Mutations in an antibody Fv modelled against Nicotiana nuclear transcription factor Y subunit B-3

Target sequence: MADSDNESGGHNAGNEGSTREQDRFLPIANVSRIMKKALPANAKISKDAKETVQECVSEFISFITGEASDKCQREKRKTINGDDLLWAMTTLGFEEYVEPLKIYLAKYREMEG

Starting Fv, numbered sequentially along each chain: VH: QVQLQQSGAELVRPGTSVKISCKASGYEFKRIRLGWVKQRPGHGLEWIGDIIIPFGITNYNEKFKGKATLTADTSSSTAYMQLSSLTSEDSAVYFCATLREEVFYWGQGTTLTVSS VL: DIQMTQSSSSFSVSLGDRTTITCKASEDISNFLAWFQQKPGNAPRLLISGASTLQTGVPSRFSGSGSGKDYTLSITSLQTEDVATYYCQQYYGKSWTFGGGTKLEIK

Folding the sequences together gives this model.
């Protein structure tokens, strides 16, 4: 379906502030499914809340992974590991997540090995 | 390669405000954490605060809370520091800086002179 | 915020000699430590990051060491171009605090 002439188009396809080439955002359905697990069965989530969470989480993943990737590349490695992500969180000002995630990472490695 | 270009020198009166800019290029602005540093003549380097660009989250040295306000404009790839209620103690060179993969990139500095 | 203390505000050292500058953090900073050289009228120049990683274009007579709270910059075979002020800086987490600086002079 060739719609390049419609790129200035409708609100659903062309929300100018947030939906242009933002295909790196997590699928909204996956975000909604995770959010719903934290709610009572009859609770609803507004569209604005879903989109806000989608953008925040997607941007956070990109921000942390980007820094870890740059470090990995400088060290001439091709695979980002959990330690690279923890390092990135520390240097980018998200250090309060590091200790809980170290515990998680140690348990994950224990299960692998 | 990140490049940081700061606005020019400022001469201002006590009690006024000033806004210093720092334009970033050579890297995606929304992946930058950008900090500000003060250096008075004959003094050391003093961290003012920083802004995590993609989220607009600011972190301030307690000494500069109420003095400095950090903002950014992603459309122009420019960060700003506003200094308020200026006194002679605010006369200094101000640098913007960013940390990328353990490399610090610095702006050229902006000299602020507060004089009656 | 994490406080950074440099051991001396100035040193006078002979050309060709070895010197060290020490820096102490108020908390464990896990090697998130940088060393800068600054000459009058210039922005700081990064020498070492990660406590011990020498930056591209920095002479090998510079080296960094330490861990936890205690860090050292070493300069061997001092040259005239090494006359400058040296700062340590921590970048662990939300703050970027600097040591007070150490001015290095030639006797």
């Amino acid at each position: 379906m060739a719609d390049s002439d419609n790129e200035s188009g409708g609100h659903n396809a062309g929300n100018e502030g947030s939906t242009r080439e933002q295909d790196r955002f997590l699928p909204i359905a996956n975000v909604s499914r995770i959010m719903k697990k934290a709610l009572p069965a009859n609770a609803k989530i507004s569209k604005d809340a879903k989109e806000t969470v989608q953008e925040c989480v997607s941007e956070f993943i990109s921000f942390i992974t980007g820094e870890a990737s740059d470090k990995c590349q400088r060290e001439k490695r091709k695979t980002i590991n959990g330690d690279d992500l923890l390092w990135a969180m520390t240097t980018l000002g998200f250090e309060e997540y590091v200790e809980p995630l170290k515990i998680y990472l140690a348990k994950y490695r224990e299960m692998e090995g | 390669q990140v490049q940081l270009q700061q606005s020019g020198a400022e001469l201002v009166r006590p009690g006024t405000s000033v806004k210093i800019s720092c334009k970033a290029s050579g890297y995606e602005f929304k992946r930058i954490r950008l900090g500000w540093v003060k250096q008075r003549p004959g003094h050391g380097l003093e961290w003012i605060g920083d802004i995590i660009i993609p989220f607009g989250i600011t972190n301030y040295n307690e000494k500069f809370k109420g003095k400095a306000t950090l903002t950014a404009d992603t459309s122009s790839s420019t960060a700003y520091m506003q200094l308020s209620s200026l006194t002679s103690e605010d006369s200094a060179v101000y640098f913007c800086a960013t940390l990328r993969e353990e490399v610090f990139y610095w702006g050229q500095g902006t000299t602020l002179t507060v004089s009656s | 915020d994490i406080q950074m203390t440099q051991s001396s505000s100035s040193f006078s050292v002979s050309l060709g000699d070895r010197t060290t500058i020490t820096c102490k953090a108020s908390e464990d900073i896990s090697n998130f430590l940088a060393w800068f050289q600054q000459k009058p009228g210039n922005a700081p120049r990064l020498l070492i990051s990660g406590a011990s990683t020498l930056q591209t274009g920095v002479p090998s007579r510079f080296s960094g060491s330490g861990s936890g709270k205690d860090y050292t910059l070493s300069i061997t075979s001092l040259q005239t171009e090494d006359v400058a002020t040296y700062y340590c800086q921590q970048y662990y987490g939300k703050s970027w605090t600097f040591g007070g600086g150490t001015k290095l002079e030639i006797k």

All structures and binding effects described here came from computation, and none was measured.

Heavy R33S+I52Y, made on the starting Fv as the first template, was expected to hurt binding greatly. In the template, heavy R33 in CDR-H1 hydrogen-bonded to the backbone of target T91 and lay against target L92, while heavy I52 in CDR-H2 rested on target F63 and F94. The mutant could not be placed reliably. Serine may have been too short to reach, or tyrosine too bulky for the aromatic patch.

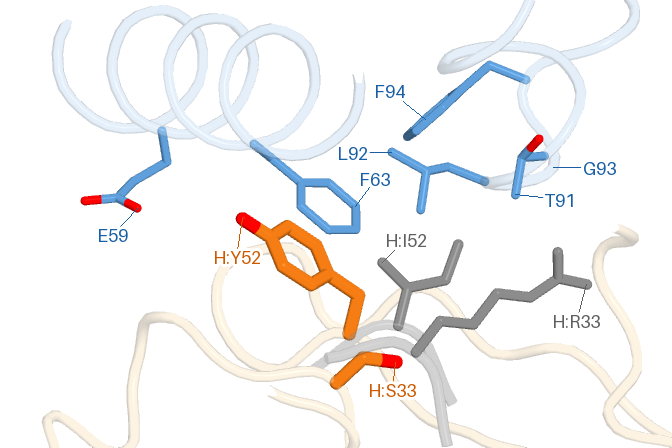
Heavy I52Y and R33S near target F63, T91, L92 and F94, with old side chains gray, new ones orange and target residues blue. In every panel, a dashed line is a polar contact in that particular model; the discussion ignores those that don't recur across predictions.

For heavy Y27I+R33S+L99F with light G93E, the prediction was also a large loss. Isoleucine could not reproduce the hydrogen bond from heavy Y27 to target D70, and heavy R33 was again removed. Light G93, in CDR-L3, had made a backbone hydrogen bond with target T90, and glutamate there might be repelled by target E95. No dependable complex emerged to test these ideas.

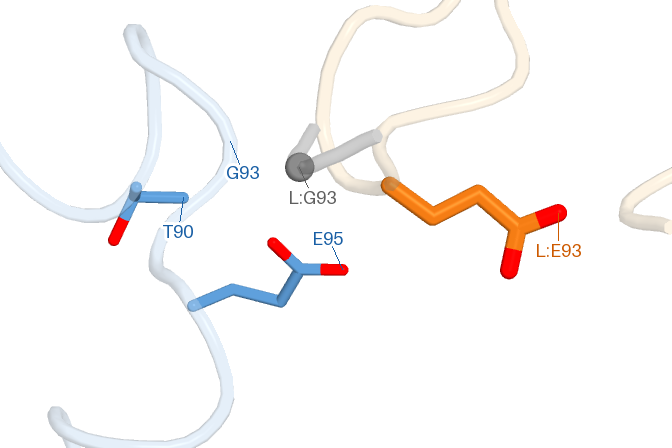
Light G93E overlaid on the template's pose, with target T90, G93 and E95.

Heavy I32L+E101V was expected to help, and it became the template. Heavy E101, in CDR-H3, had held a negative charge close to target D70. Valine kept the backbone hydrogen bonds to target E67 and R74, and extended the packing from D70 to target K71, R74 and W87. Less repulsion and a closer nonpolar fit were the likely explanation, since heavy residue 32 only grazed target F63 before and after, although neither mutation was tried alone.

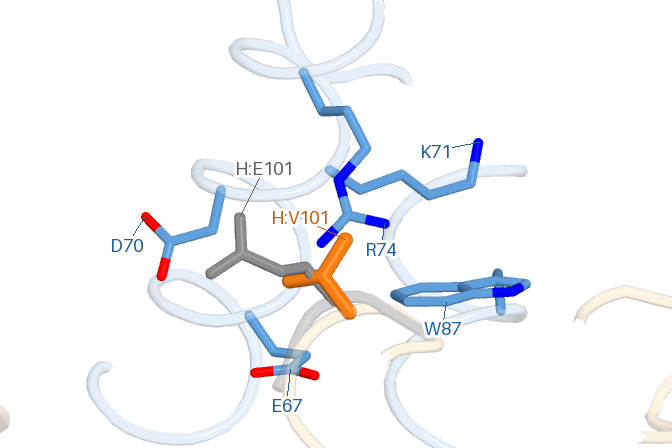
Heavy E101V among target E67, D70, K71, R74 and W87.

A large penalty was predicted for heavy R33Y+I57W+V103S with light K94W. Heavy Y33 still met target L92 but lacked the hydrogen bond to target T91, and light W94 gave up the lysine's salt bridge with target E96. Heavy W57 reached target C56, while nearby heavy F55 shifted toward C56 and away from target F63. A new hydrogen bond from heavy S103 to target R74 apparently could not compensate.

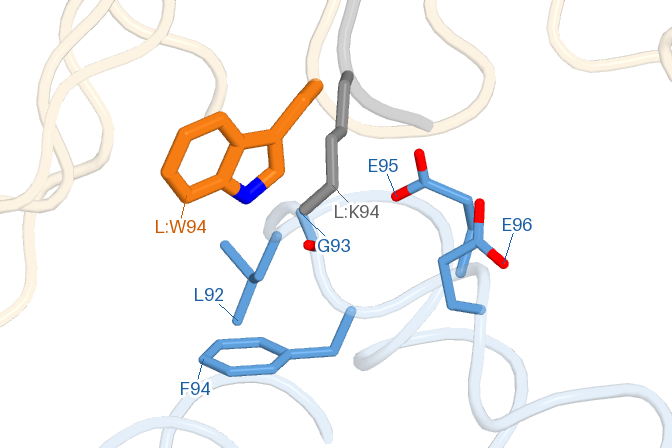
Light K94W beside target G93, E95 and E96.

Heavy R31S+F55Y+I57V with light F32D was expected to hurt severely and gave no trustworthy binding geometry. Heavy F55 had lain against target E59, F60, F63 and F94, heavy I57 against F94, and light F32, in CDR-L1, against target W87, T90 and T91. Making these side chains smaller or more polar probably weakened the packing of both chains. Serine also removed the charge with which heavy R31 had paired with target D70 in the starting Fv.

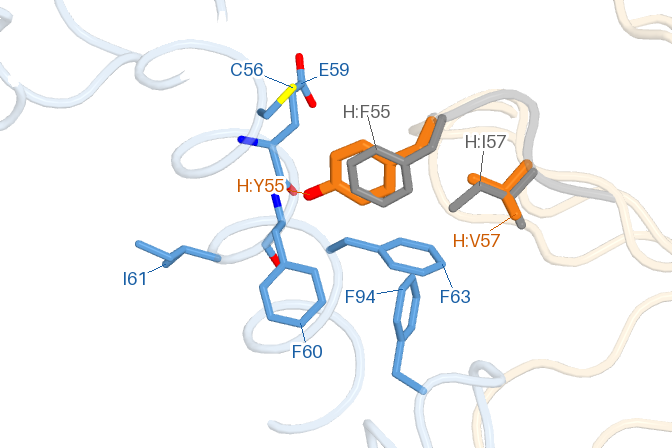
Heavy F55Y and I57V superposed on the template's pose, near target E59, F60, F63 and F94.

Combining heavy L32G+P54V+F55L with light F32T was likewise predicted to hurt greatly. Heavy V54 retained the proline's contact with target F63 and added target E59, but heavy L55 no longer reached target F63 or F94. Light T32 only brushed target T91, and heavy Y27 lost its hydrogen bond to target D70. The pattern suggested that smaller side chains could not cover the surface occupied by the phenylalanine rings.

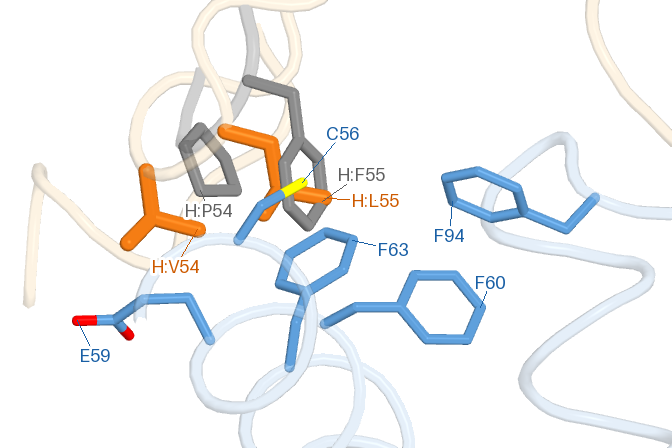
Heavy F55L and P54V with target E59, F60, F63 and F94.

Heavy L99S with light Y91T was expected to hurt. Heavy residue 99 stayed peripheral, whereas the threonine lost the contact that light Y91 had made with target T91. Neighbors loosened too: heavy R100 lost its salt bridge with target E67, light Y92 left target E95, and light G93 lost its backbone bond with target T90. The replaced residues may have supported the two CDR3 loops.

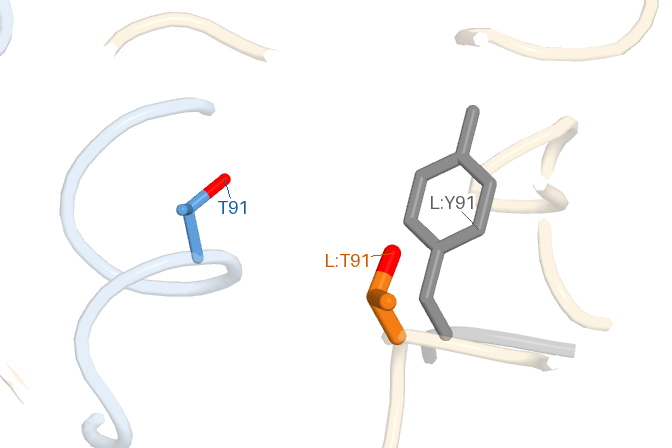
Light Y91T next to target T91.

With heavy F55H+R100N+V101Q and light Y92L, predicted binding fell sharply and the position of the Fv was uncertain. Asparagine could not replace the salt bridges from heavy R100 to target E67 and D70. Histidine and glutamine brought polar groups to sites where phenylalanine and valine had fitted, and leucine replaced a ring that lay against target T90 and E95. Any of these could have contributed.

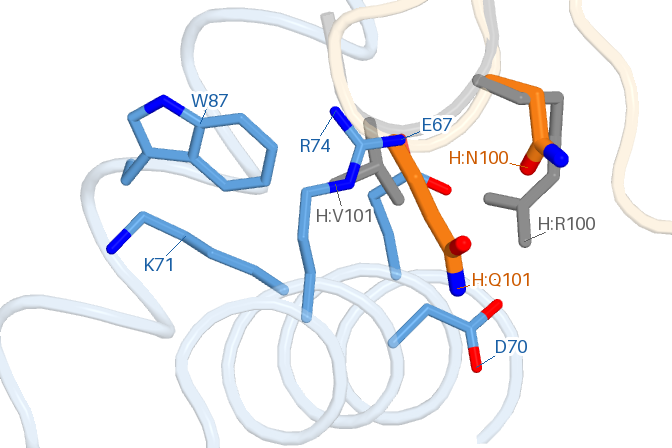
Heavy V101Q and R100N overlaid on the template's pose, with target E67, D70, K71, R74 and W87.

Heavy F55Y with light G93L was expected to hurt considerably. The tyrosine hydrogen-bonded to the backbone of target C56 and F60, but the contact with target F63 disappeared. Light L93 traded the backbone bond with target T90 for contact with target E95, while light Y92 lost E95 and light K94 drew away from target G93. The new hydrogen bonds seemed insufficient to offset these losses.

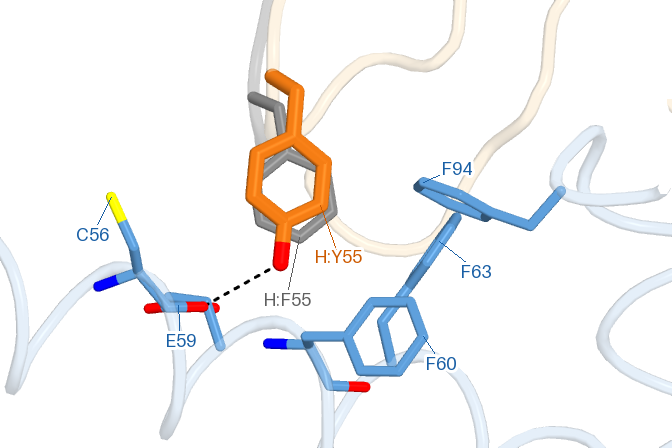
Heavy F55Y among target C56, E59, F60, F63 and F94.

Heavy L99W with light G93K was expected to make little difference, and the template was retained. Heavy W99 stayed at the margin, and light K93 only approached target E95. Hydrogen bonds were lost between light residue 93 and target T90, heavy V101 and target R74, and light K94 and target G93, while heavy R33 and I52 gained contact with target G93. These gains, or lysine's charge near an acidic surface, may have compensated. Glycine was evidently not indispensable at light position 93.

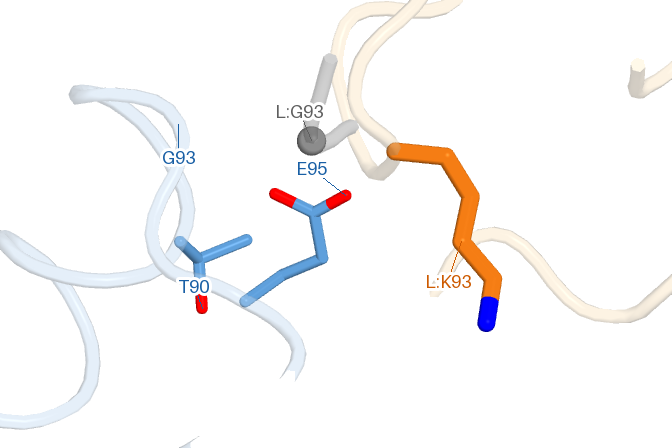
Light G93K near target T90, G93 and E95.

The prediction for heavy Y27L+F55G+V101P with light F32D was a severe loss, with no reliable placement on the target. The mutations removed both phenylalanine rings and the hydroxyl that bonded to target D70. Proline, which lacks an amide hydrogen and restricts the backbone, may also have disturbed the hydrogen bonding of heavy residue 101 to target E67 and R74.

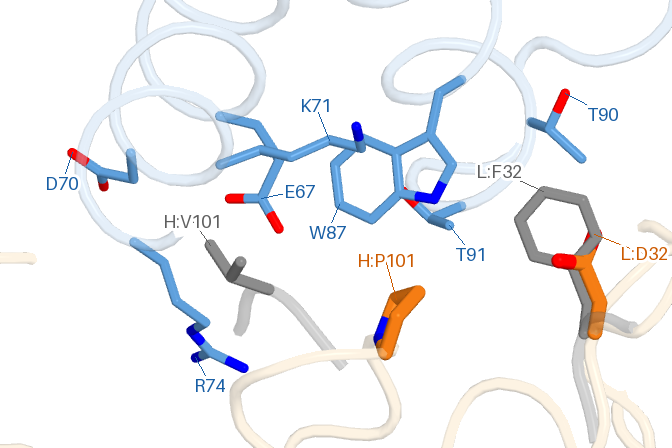
Heavy V101P and light F32D superposed on the template's pose, with target E67, D70, R74, W87, T90 and T91.

Heavy I52M with light Y91T was expected to hurt. The methionine kept target F94 but met target G93 instead of F63, and heavy I57 lost its own contact with F94. Light T91 again made only glancing contact. Branched isoleucine may have suited the aromatic patch better than a flexible chain, although the light mutation could also have explained the decline.

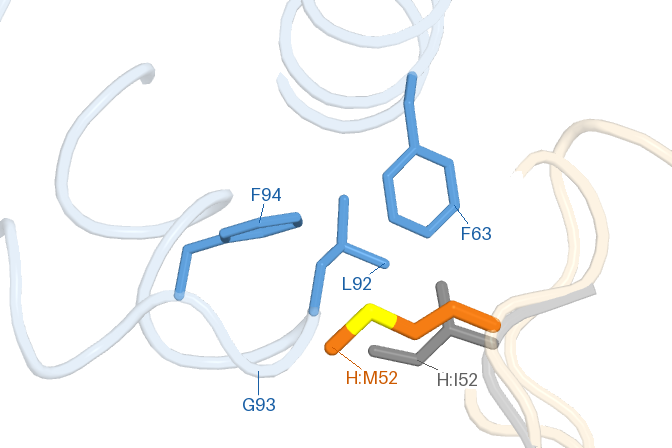
Heavy I52M with target F63, L92, G93 and F94.

Weaker binding was also predicted for heavy Y27L+I52V+E102G with light Y92V. Heavy L27 lost touch with target D70, and heavy V52 reached target F63 but not F94. Heavy G102 and light V92 kept only faint contact where their predecessors had rested on target W87 and on target T90 and E95, respectively. Every side chain became smaller, so the cost was plausibly cumulative.

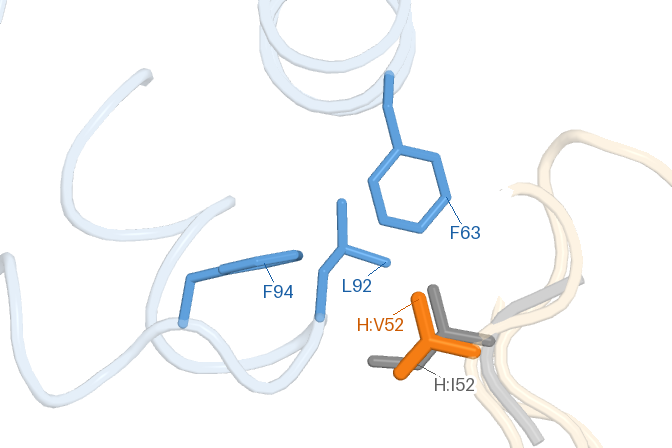
Heavy I52V near target F63, L92 and F94.

Heavy Y27R+K30R+L99I+R100H was expected to help and was carried forward as the template. Heavy R27 replaced a hydrogen bond to target D70 with a salt bridge. Heavy H100 lay against D70 and hydrogen-bonded to it, giving up the arginine's salt bridges with D70 and target E67. Heavy R30 preserved the salt bridge with target E59 despite approaching positively charged target R24, and heavy I99 remained peripheral. The new arrangement around D70 may have been responsible, but no mutation was isolated.

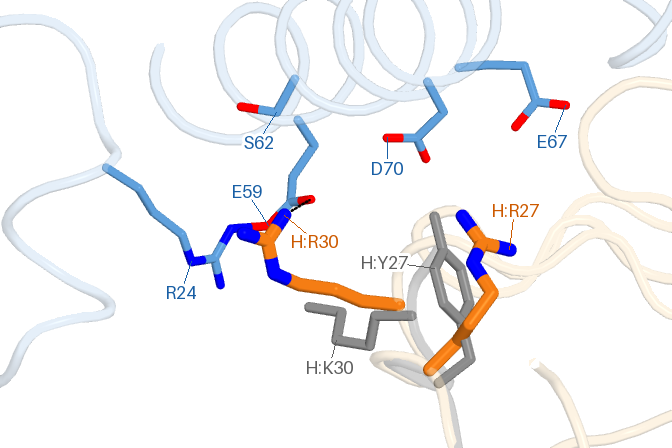
Heavy K30R and Y27R with target R24, E59, S62, E67 and D70.

Heavy R30W+R33Y with light F32T+Y92K was expected to hurt greatly. Heavy W30 exchanged the salt bridge with target E59 for contact with target S62. Heavy Y33 spread over target T91, L92 and G93 without the backbone hydrogen bond. Neither new light residue held a lasting contact, and heavy E102 came away from target W87. Polar anchors and aromatic packing were thus lost together.

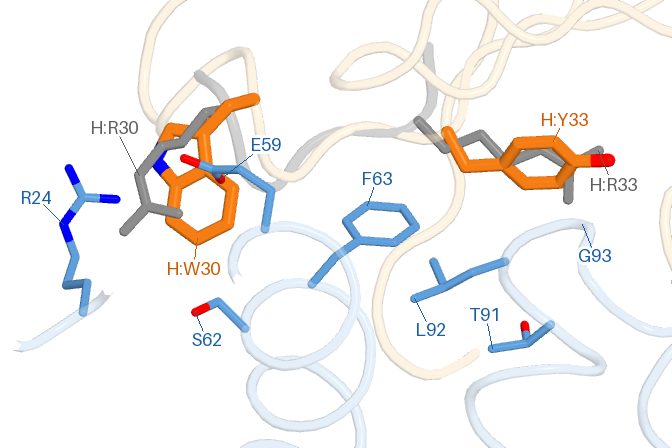
Heavy R33Y and R30W near target E59, S62, T91, L92 and G93.

A large loss was predicted for heavy R31S+R33W as well. Heavy R31 had only marginal contacts in this template, and serine reduced them further. Tryptophan covered target T91, L92 and G93 but made no hydrogen bond to T91. In the light chain, Y92 left target E95, and G93 and K94 lost their bonds to target T90 and G93, respectively. The bulky ring may have displaced CDR-L3.

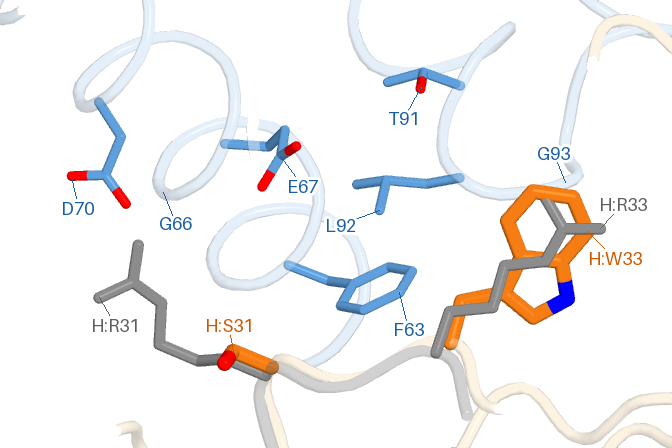
Heavy R33W and R31S with target F63, G66, D70, T91, L92 and G93.

Heavy L32Q+R33K+F55Y with light F32L was expected to hurt. Lysine preserved the arginine's contacts with target T91 and L92, suggesting that a long basic side chain suited that site. However, heavy Y55 again bonded to the target backbone while losing target F63, and light L32 fell short of target W87. Heavy R27 switched from target D70 to E67, and light K94 lost its salt bridge with target E96.

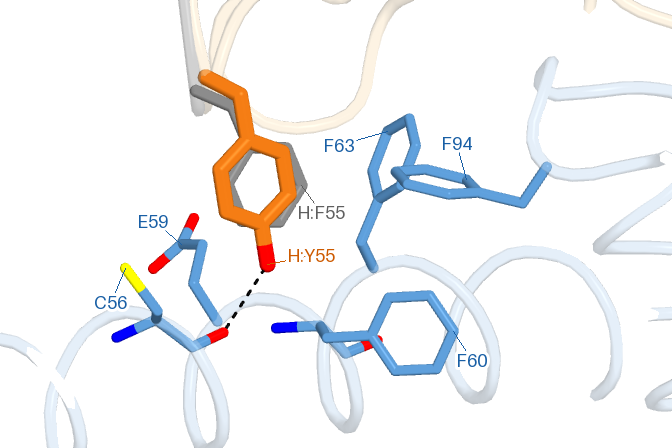
Heavy F55Y beside target C56, E59, F60, F63 and F94.

Heavy R31V+V103N was predicted to hurt too. Both positions made only faint contacts before and after mutation, so direct contacts did not explain the result. Removing a positive charge near acidic target D70, or altering loop support, might have mattered.

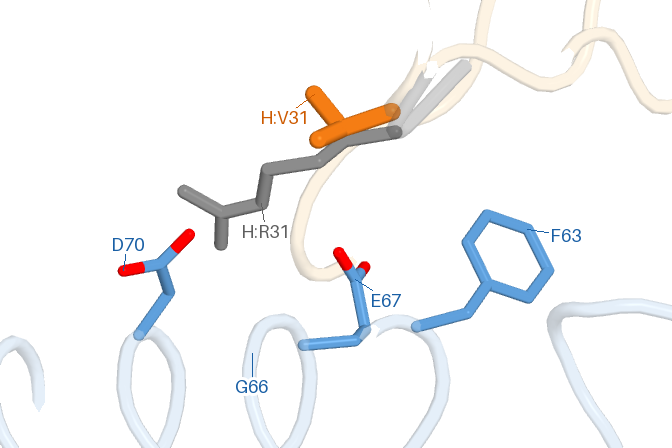
Heavy R31V near target F63, G66, E67 and D70.

The best design overall carried heavy Y27R+K30R+I32L+L99I+R100H+E101V and an unchanged light chain. It was predicted to bind far better than the starting Fv, with moderate confidence in the modelled interface.

Final Fv: VH: QVQLQQSGAELVRPGTSVKISCKASGREFRRLRLGWVKQRPGHGLEWIGDIIIPFGITNYNEKFKGKATLTADTSSSTAYMQLSSLTSEDSAVYFCATIHVEVFYWGQGTTLTVSS VL: DIQMTQSSSSFSVSLGDRTTITCKASEDISNFLAWFQQKPGNAPRLLISGASTLQTGVPSRFSGSGSGKDYTLSITSLQTEDVATYYCQQYYGKSWTFGGGTKLEIK

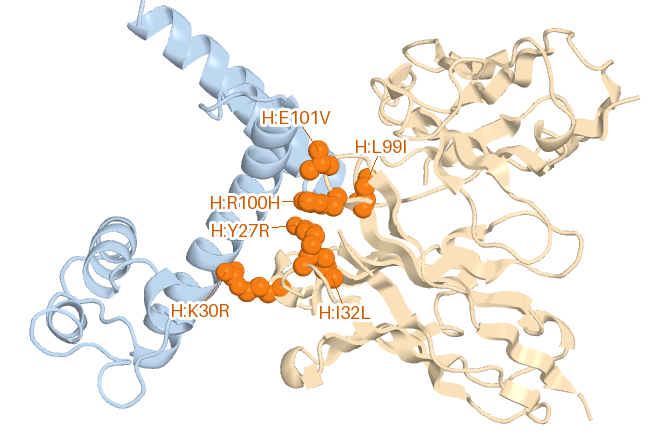
The final complex, with the target pale blue, the Fv pale orange and side chains that differ from the start as orange spheres.

Taken together, the predictions favored nonpolar packing bordered by basic residues, although all the evidence came from combined mutations. The helical surface at target F60 and F63, with loop residue F94, was best covered by heavy I52, P54, F55 and I57. Target W87, T90 and T91 suited the aromatic rings of light F32, Y91 and Y92. Target D70 was best met by arginine at heavy 27, histidine at heavy 100 and a small nonpolar residue at heavy 101, whose backbone bonded to target E67 and R74. Basic side chains at heavy 30 and light 94 paired with target E59 and E96, and a long basic one at heavy 33 reached the backbone of target T91. Heavy 99 and light 93 showed some tolerance. The predictions argued against an acidic residue beside target D70, short or aromatic residues at heavy 33, removing heavy R31, adding polarity at heavy 55, and shrinking the side chains that covered either aromatic patch.